A helical minibinder at the loops of a GntR-family regulator

A loop proline is the most distinctive residue of this site on a GntR-family regulatory protein from Streptosporangiales. Its rigid, nonpolar ring lies among other prolines and several glycines, on a surface with much exposed backbone. Everything said here about structures and binding comes from computational prediction rather than measurement.

The target sequence is: MGARTRTSSVRDVQLNPRGPRPLYDQLADALRKRIDDGELGPGALVPSESELMAQYGVARITARRAIKELREAGLIYTVRGEGSFVGPQNAPREARAGWQFQSIADDLAAKVRAGRFSEETPLPSETQLSQEYGVAKGTVRRALGLLREQDVVYTVPGRGTYPKPPNASQ

The starting minibinder, 73 residues long, is: DEEAFQELQAREFRKYFGKYGGKEMYRSEERKNSPFTKAFKAYQEVLKKTGNPKEAKKAFQKAFLEVFKELNQ

A model of the two together, with the target as the first chain:
Amino acid sequence: MGARTRTSSVRDVQLNPRGPRPLYDQLADALRKRIDDGELGPGALVPSESELMAQYGVARITARRAIKELREAGLIYTVRGEGSFVGPQNAPREARAGWQFQSIADDLAAKVRAGRFSEETPLPSETQLSQEYGVAKGTVRRALGLLREQDVVYTVPGRGTYPKPPNASQ
Amino acid sequence: DEEAFQELQAREFRKYFGKYGGKEMYRSEERKNSPFTKAFKAYQEVLKKTGNPKEAKKAFQKAFLEVFKELNQ
Repeated sequence: MGARTRTSSVRDVQLNPRGPRPLYDQLADALRKRIDDGELGPGALVPSESELMAQYGVARITARRAIKELREAGLIYTVRGEGSFVGPQNAPREARAGWQFQSIADDLAAKVRAGRFSEETPLPSETQLSQEYGVAKGTVRRALGLLREQDVVYTVPGRGTYPKPPNASQ
Repeated sequence: DEEAFQELQAREFRKYFGKYGGKEMYRSEERKNSPFTKAFKAYQEVLKKTGNPKEAKKAFQKAFLEVFKELNQ
């Protein structure tokens, strides 16, 4: 019954420093609910100790202990120098900010390899791709630039972007 | 094998999560039905029931591949 309701936003969760449960346990539960609700999905970066201190008003030792609890439970894993991420050990994780164009390029390359486009069916325009991926045209332009560098596509000014056939010398 | 599965995971992760950016995009219908979301739910269920990460990882891989196969028929 209660697992689905009232767990939609971390901003509504207040920890009780005067209650019978230790703060680290309350914080771990709050983070677990964010994971269960998909707010922190697979591969998501878990807030740092400093961010947890700011978000929940707890001491660093409390934030550290809550993270340790989630890690021991197997819900998150830690990569030295990068932080903690939702998922089993070594699962894929979020790229740093600004890598959106690489993800778009990879997705388009997969579609090209799958035969989704041809000289008769060019890739969608930058405007269409911007709408489809929900990103600025500049991000799409960078993604297409990467594909051109990798010889996955070619662009004919005024006509469109087309798949390049794979290198036939094997 | 483990290397092939890791490579598949990395490719599929960029497809579902990298192209949308921002945390709010993690809740789109495509993400809810992605191989990752369903595999992680299976992982959490087995981990909760058994406390065994190795069993939970097997459940993750099984669920991931089932969904992946279904979506790419």

That proline is target P92, initially met by binder Q9 and F13 from helix 1 and F36 from helix 4. Binder helices 4 and 5 also cover target P88. Each variant mutates the parent, meaning the best binder so far, and is compared with it.

F36I replaces a helix 4 phenylalanine that rests against target P42 and P92. The mutation is predicted to be highly deleterious, and the variant cannot be placed on the target with confidence. A branched isoleucine probably cannot span these prolines as a flat ring does.

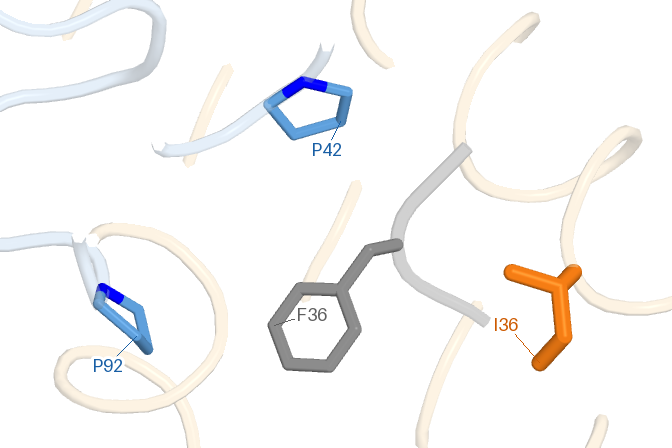
F36I is laid onto the parent's pose, with the old side chain in gray, the new one in orange, and target P42 and P92 in blue. Only one of the repeated predictions is pictured each time, with dashes for its possible hydrogen bonds; the description keeps to bonds found in a majority of the models.

K19Y/K57F exchanges two binder lysines: K19 in helix 1 grazes target S103, and K57 in helix 5 grazes target P88 and Q89. This variant underperforms in silico. No reliable placement emerges, so contacts cannot explain the loss, and neither mutation can be singled out.

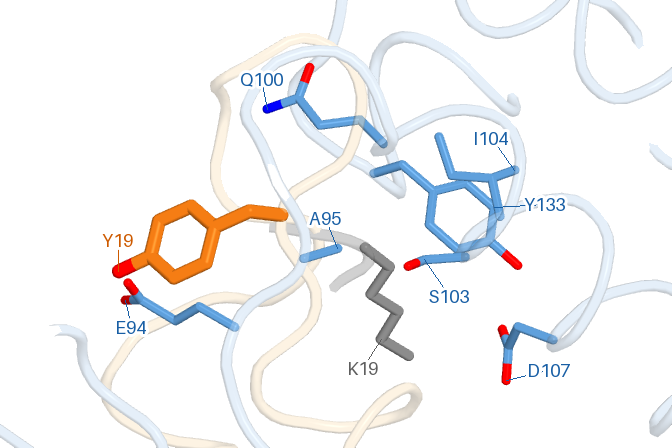
K19Y is laid onto the parent's pose beside target E94, A95, Q100, S103, I104, D107 and Y133.

Q9W puts tryptophan in place of a helix 1 glutamine lying against target P92. It is predicted to diminish binding. The indole touches target A91 as well as P92, so the contacts give no evident reason for the decline.

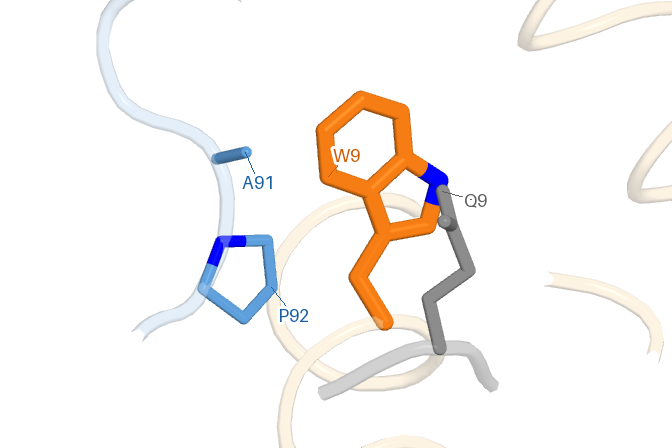
Q9W is shown with target A91 and P92.

A10E lengthens a helix 1 residue that only brushes target P92. The mutation is predicted to be beneficial, and the variant becomes the parent. Binder E10 now rests on the proline, presumably through its methylene groups. Elsewhere, binder Q6 gains a hydrogen bond to the backbone of target N90, and binder Y20 meets target S103 and I104, suggesting that helix 1 is better seated along its length.

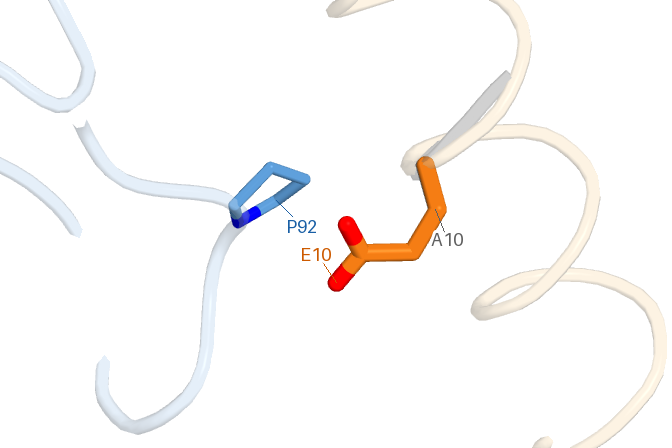
A10E is shown at target P92, with the old binder laid onto the new pose.

G18I adds a side chain at a helix 1 glycine that has no consistent target contact. The predicted effect is neutral, and the parent is retained. Binder I18 reaches target S103 in a shifted pose, and binder F17 meets target E94, but binder Y20 leaves target S103, I104 and Y133. These gains and losses may cancel.

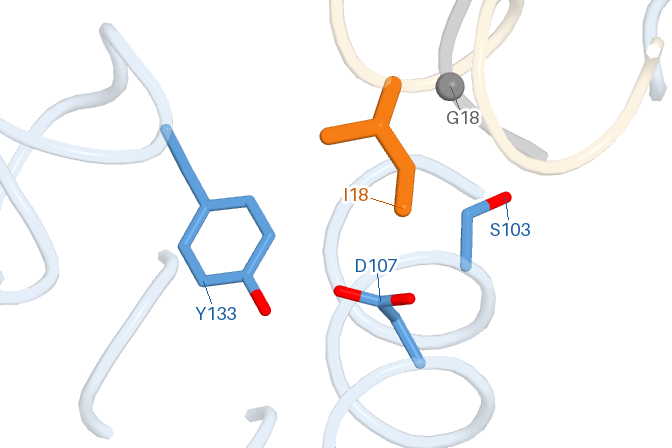
G18I appears with target S103, D107 and Y133, with the old binder laid onto the new pose.

F17Q substitutes an amide for a helix 1 ring that makes no lasting contact with the target. The variant underperforms the parent in silico. The binder moves, its Q17 touches target E94, and its Y26 hydrogen-bonds to the same glutamate. Binder Y20 again loses target S103, I104 and Y133, and the new polar contacts may be insufficient compensation.

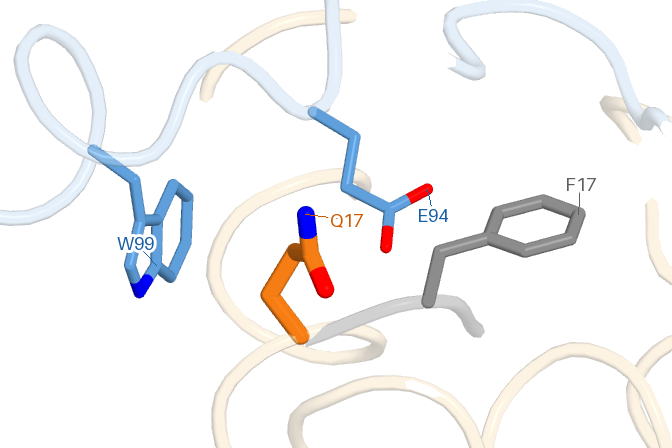
F17Q is shown with target E94 and W99.

F13D introduces aspartate where a helix 1 phenylalanine lies across target G43, P92 and R93. Predicted binding diminishes sharply, and the model finds no dependable arrangement of the complex. A short carboxylate is costly to remove from water and probably cannot replace the ring's broad surface.

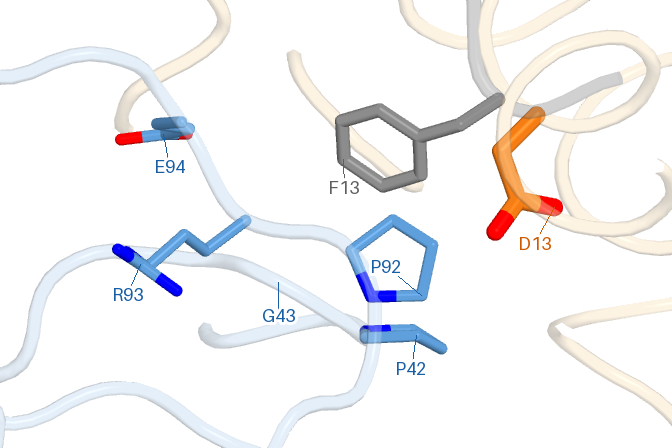
F13D is laid onto the parent's pose among target P42, G43, P92, R93 and E94.

F60V shortens the helix 5 residue that sits against target P88. This change is predicted to be very harmful, leaving the binder's position uncertain. Valine may be too short to reach the proline, or may support the binder's own helices less well.

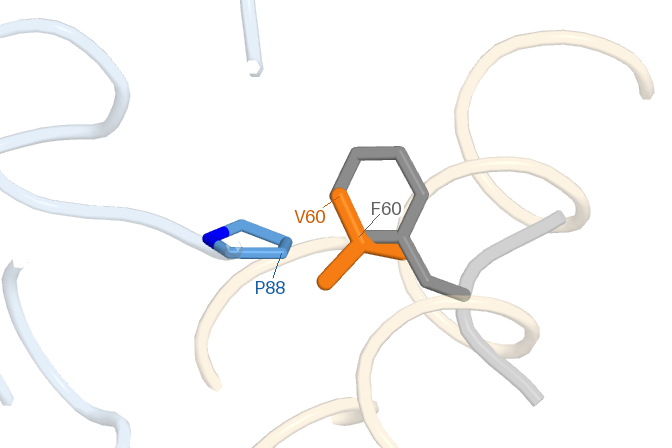
F60V is laid onto the parent's pose next to target P88.

L47F enlarges a helix 4 leucine in contact with target G74. In silico, the variant underperforms by a wide margin. The ring touches target A73 and G74, and binder F40 gains target L75, but the pose changes: binder Q6, E10 and Y20 lose target N90, P92 and S103, respectively. Extra bulk here seems to lever helix 1 out of position.

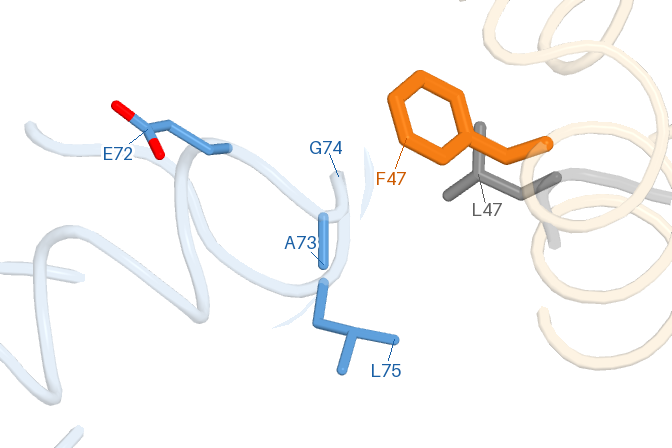
L47F is shown with target E72, A73, G74 and L75.

F60W exchanges the helix 5 phenylalanine on target P88 for tryptophan. It is predicted to boost binding and is carried forward with A10E. The indole reaches target P42 and A91 as well as P88. Binder K57 gains a hydrogen bond to the backbone of target Q89, and binder L47 meets target L75, although binder F36 loses target P42 and binder F40 loses target P88. Together with F60V, this suggests that the position rewards a large aromatic surface.

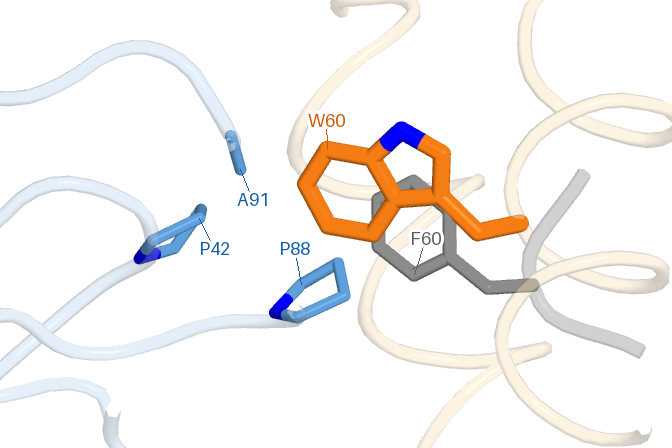
F60W is shown with target P42, P88 and A91.

F40Y adds a hydroxyl to the helix 4 ring nestled among target I35, P42, V86 and G87. The mutation is predicted to be strongly deleterious, with no trustworthy placement of the binder. This largely nonpolar pocket probably offers the hydroxyl neither room nor a suitable hydrogen-bond partner.

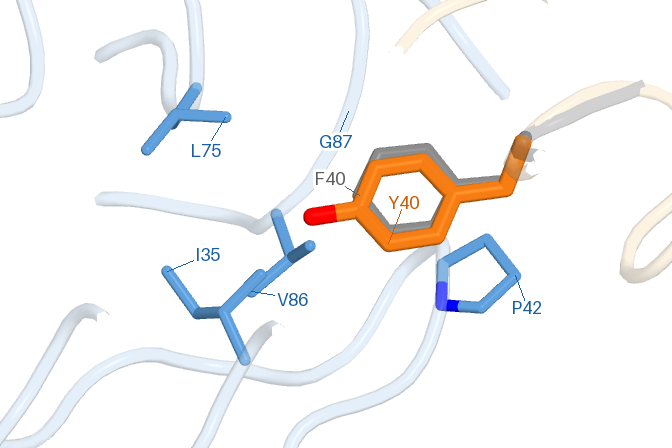
F40Y is laid onto the parent's pose among target I35, P42, L75, V86 and G87.

F17H/R31Y alters binder F17, which in this parent skims target P42, and binder R31 in helix 3, which has no stable target contact. The pair outperforms the parent in silico, and both mutations are kept. Binder H17 only grazes target E94 and Q100, whereas binder Y31 lies against target P42 and hydrogen-bonds to its backbone. The pose adjusts, and binder Y26 in helix 2 forms hydrogen bonds to the backbone of target G43 and A44. Binder R14 gives up a salt bridge to target D107, and binder L47 leaves target L75. Recognition of the exposed loop backbone plausibly outweighs these losses, though this comparison cannot divide the credit between the mutations.

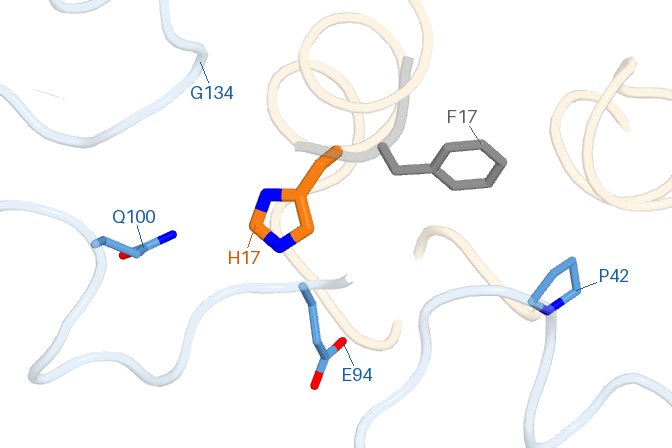
F17H is shown with target P42, E94, Q100 and G134.

F13D is next made in the new parent, where the phenylalanine covers target G43, P92, R93 and E94. Here too it is predicted to be very harmful. Aspartate retains only target P92, and as the binder shifts, its E10 leaves that proline and its Y26 loses the hydrogen bond to target A44. The ring appears to help position other parts of the interface.

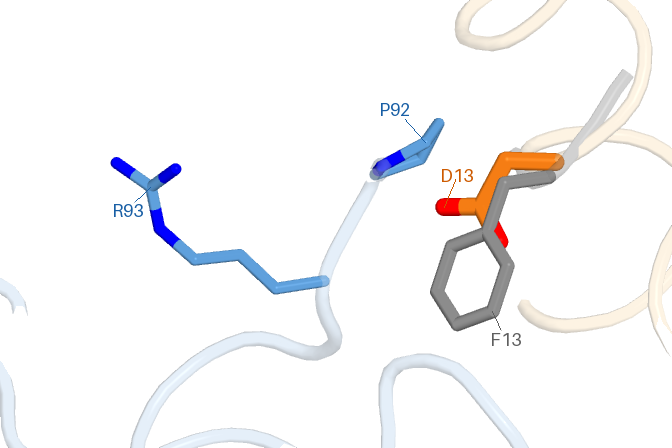
F13D appears with target P92 and R93, with the old binder laid onto the new pose.

F13T replaces the same ring on target G43, P92, R93 and E94 with a small, uncharged side chain. The mutation is predicted to diminish binding. Threonine reaches only target P92. In the altered pose, binder H17 and Y26 engage that proline while binder Q9 and E10 leave it, and binder Q6 loses its hydrogen bond to target N90. The penalty is milder than with aspartate, suggesting that lost surface is costly and negative charge adds to the cost.

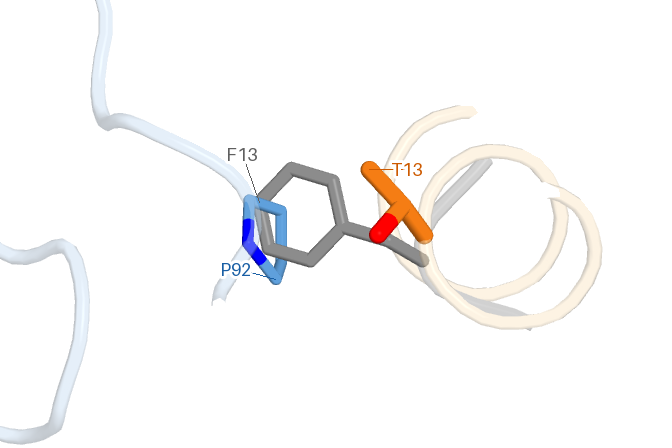
F13T is shown at target P92, with the old binder laid onto the new pose.

R14F changes a helix 1 arginine that now has no persistent partner on the target. It is predicted to be harmless but brings no advantage, so the parent stands. The phenylalanine touches target S103, as isoleucine does in G18I, and a nonpolar contact with this small polar residue seems to be worth little.

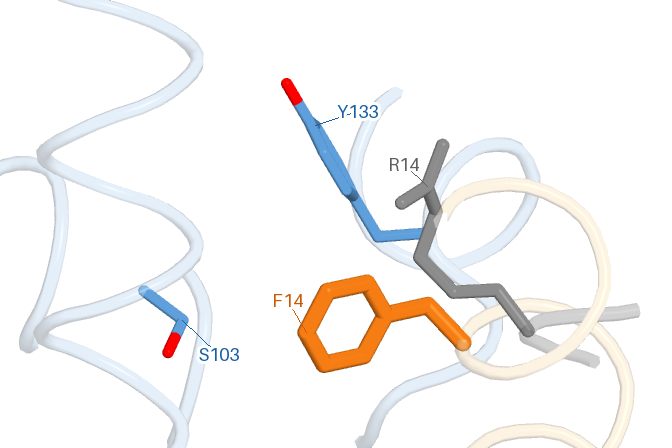
R14F is shown with target S103 and Y133.

Y26F/Y31Q alters two binder tyrosines. Y26 lies along target G41, G43, A44 and E94, hydrogen-bonding to E94 and to the backbone of G43 and A44, while binder Y31 holds target P42 by packing and a backbone hydrogen bond. The variant greatly underperforms in silico and yields no convincing complex. Removing the hydroxyl from one tyrosine and the ring from the other probably undoes the grip on this loop, although their separate costs are unknown.

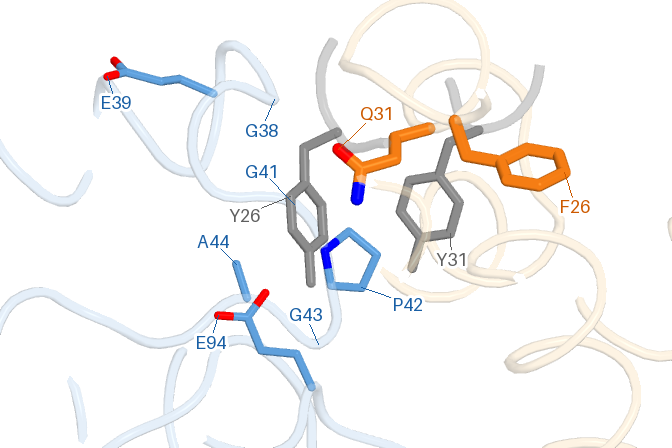
Y26F/Y31Q is laid onto the parent's pose beside target G38, E39, G41, P42, G43, A44 and E94.

F13Q/Q44T replaces the binder ring over target G43, P92, R93 and E94, along with a helix 4 glutamine that hydrogen-bonds to target D36 and touches target L75. The combination is predicted to be severely deleterious. Binder Q13 keeps only target P92, and binder T44 loses the bond to target D36 and scarcely reaches L75. The binder moves, and its H17 bonds to the backbone of target R93, but its Q6, Q9 and E10 lose their contacts with target N90 or P92. This resembles the other losses of F13, though either mutation may contribute.

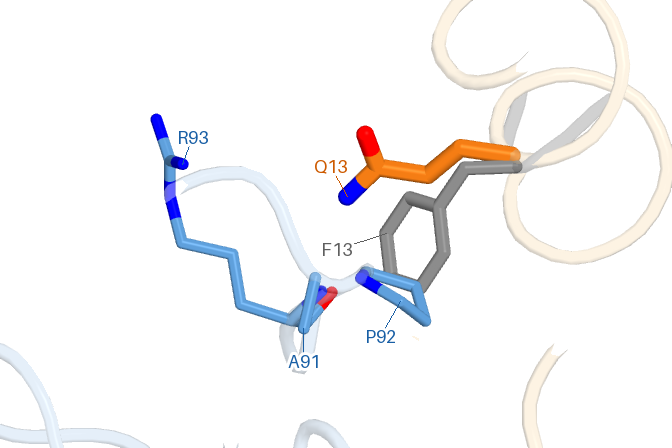
F13Q appears with target A91, P92 and R93, with the old binder laid onto the new pose.

Y31S puts serine in place of the helix 3 tyrosine that rests on target P42 and bonds to its backbone. It is predicted to diminish binding greatly. Serine makes no sustained target contact, and in the displaced pose binder Y26 loses its hydrogen bond to target G43, while binder F36 and Q44 lose target P42 and L75, respectively. A hydroxyl is apparently insufficient without a ring to carry it to the loop. This single mutation supports a real role for Y31 within F17H/R31Y.

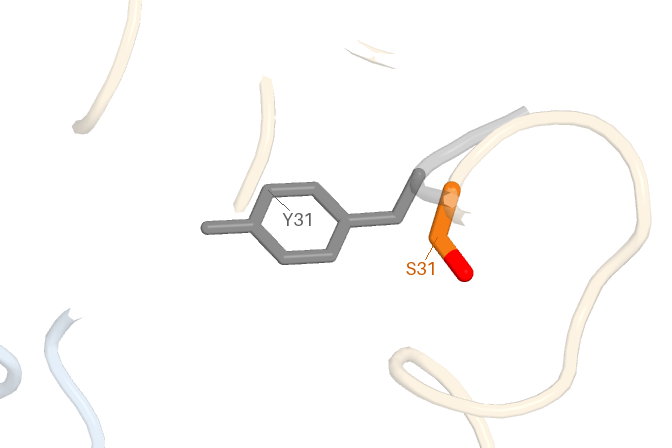
Y31S is shown with the old binder laid onto the new pose and no target residue near enough to draw.

The best design of the series is A10E/F17H/R31Y/F60W, which far outperforms the starting binder in silico and has a confidently predicted interface.

Its sequence is: DEEAFQELQEREFRKYHGKYGGKEMYRSEEYKNSPFTKAFKAYQEVLKKTGNPKEAKKAWQKAFLEVFKELNQ

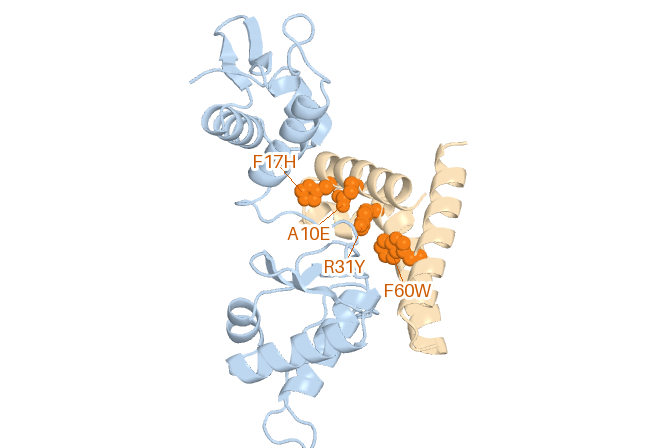
The whole final complex shows the target in pale blue, the binder in pale orange, and the side chains that differ from the start as orange spheres.

The predictions favor a binder that covers this target's loop prolines with aromatic rings: F13 on target P92, F36 between target P42 and P92, and W60 on target P88 and A91. They also favor tyrosines where a ring can lie along a loop and hydrogen-bond to its backbone, most clearly Y31 at target P42 and probably Y26 at target G43 and A44. Glutamate is preferred to alanine at binder position 10. Binder Q6, Y43, Q44 and K57 supply further modelled hydrogen bonds, though their individual worth, like that of H17, is untested.

The predictions disfavor small or polar replacements for binder F13, serine at position 31, and branched aliphatic residues at positions 36 and 60. They also disfavor added bulk at binder Q9 and L47, and give no reward for extra nonpolar contact with target S103. Hydroxyls need careful placement: the pocket formed by target I35, P42, V86 and G87 is predicted to prefer plain phenylalanine at binder position 40.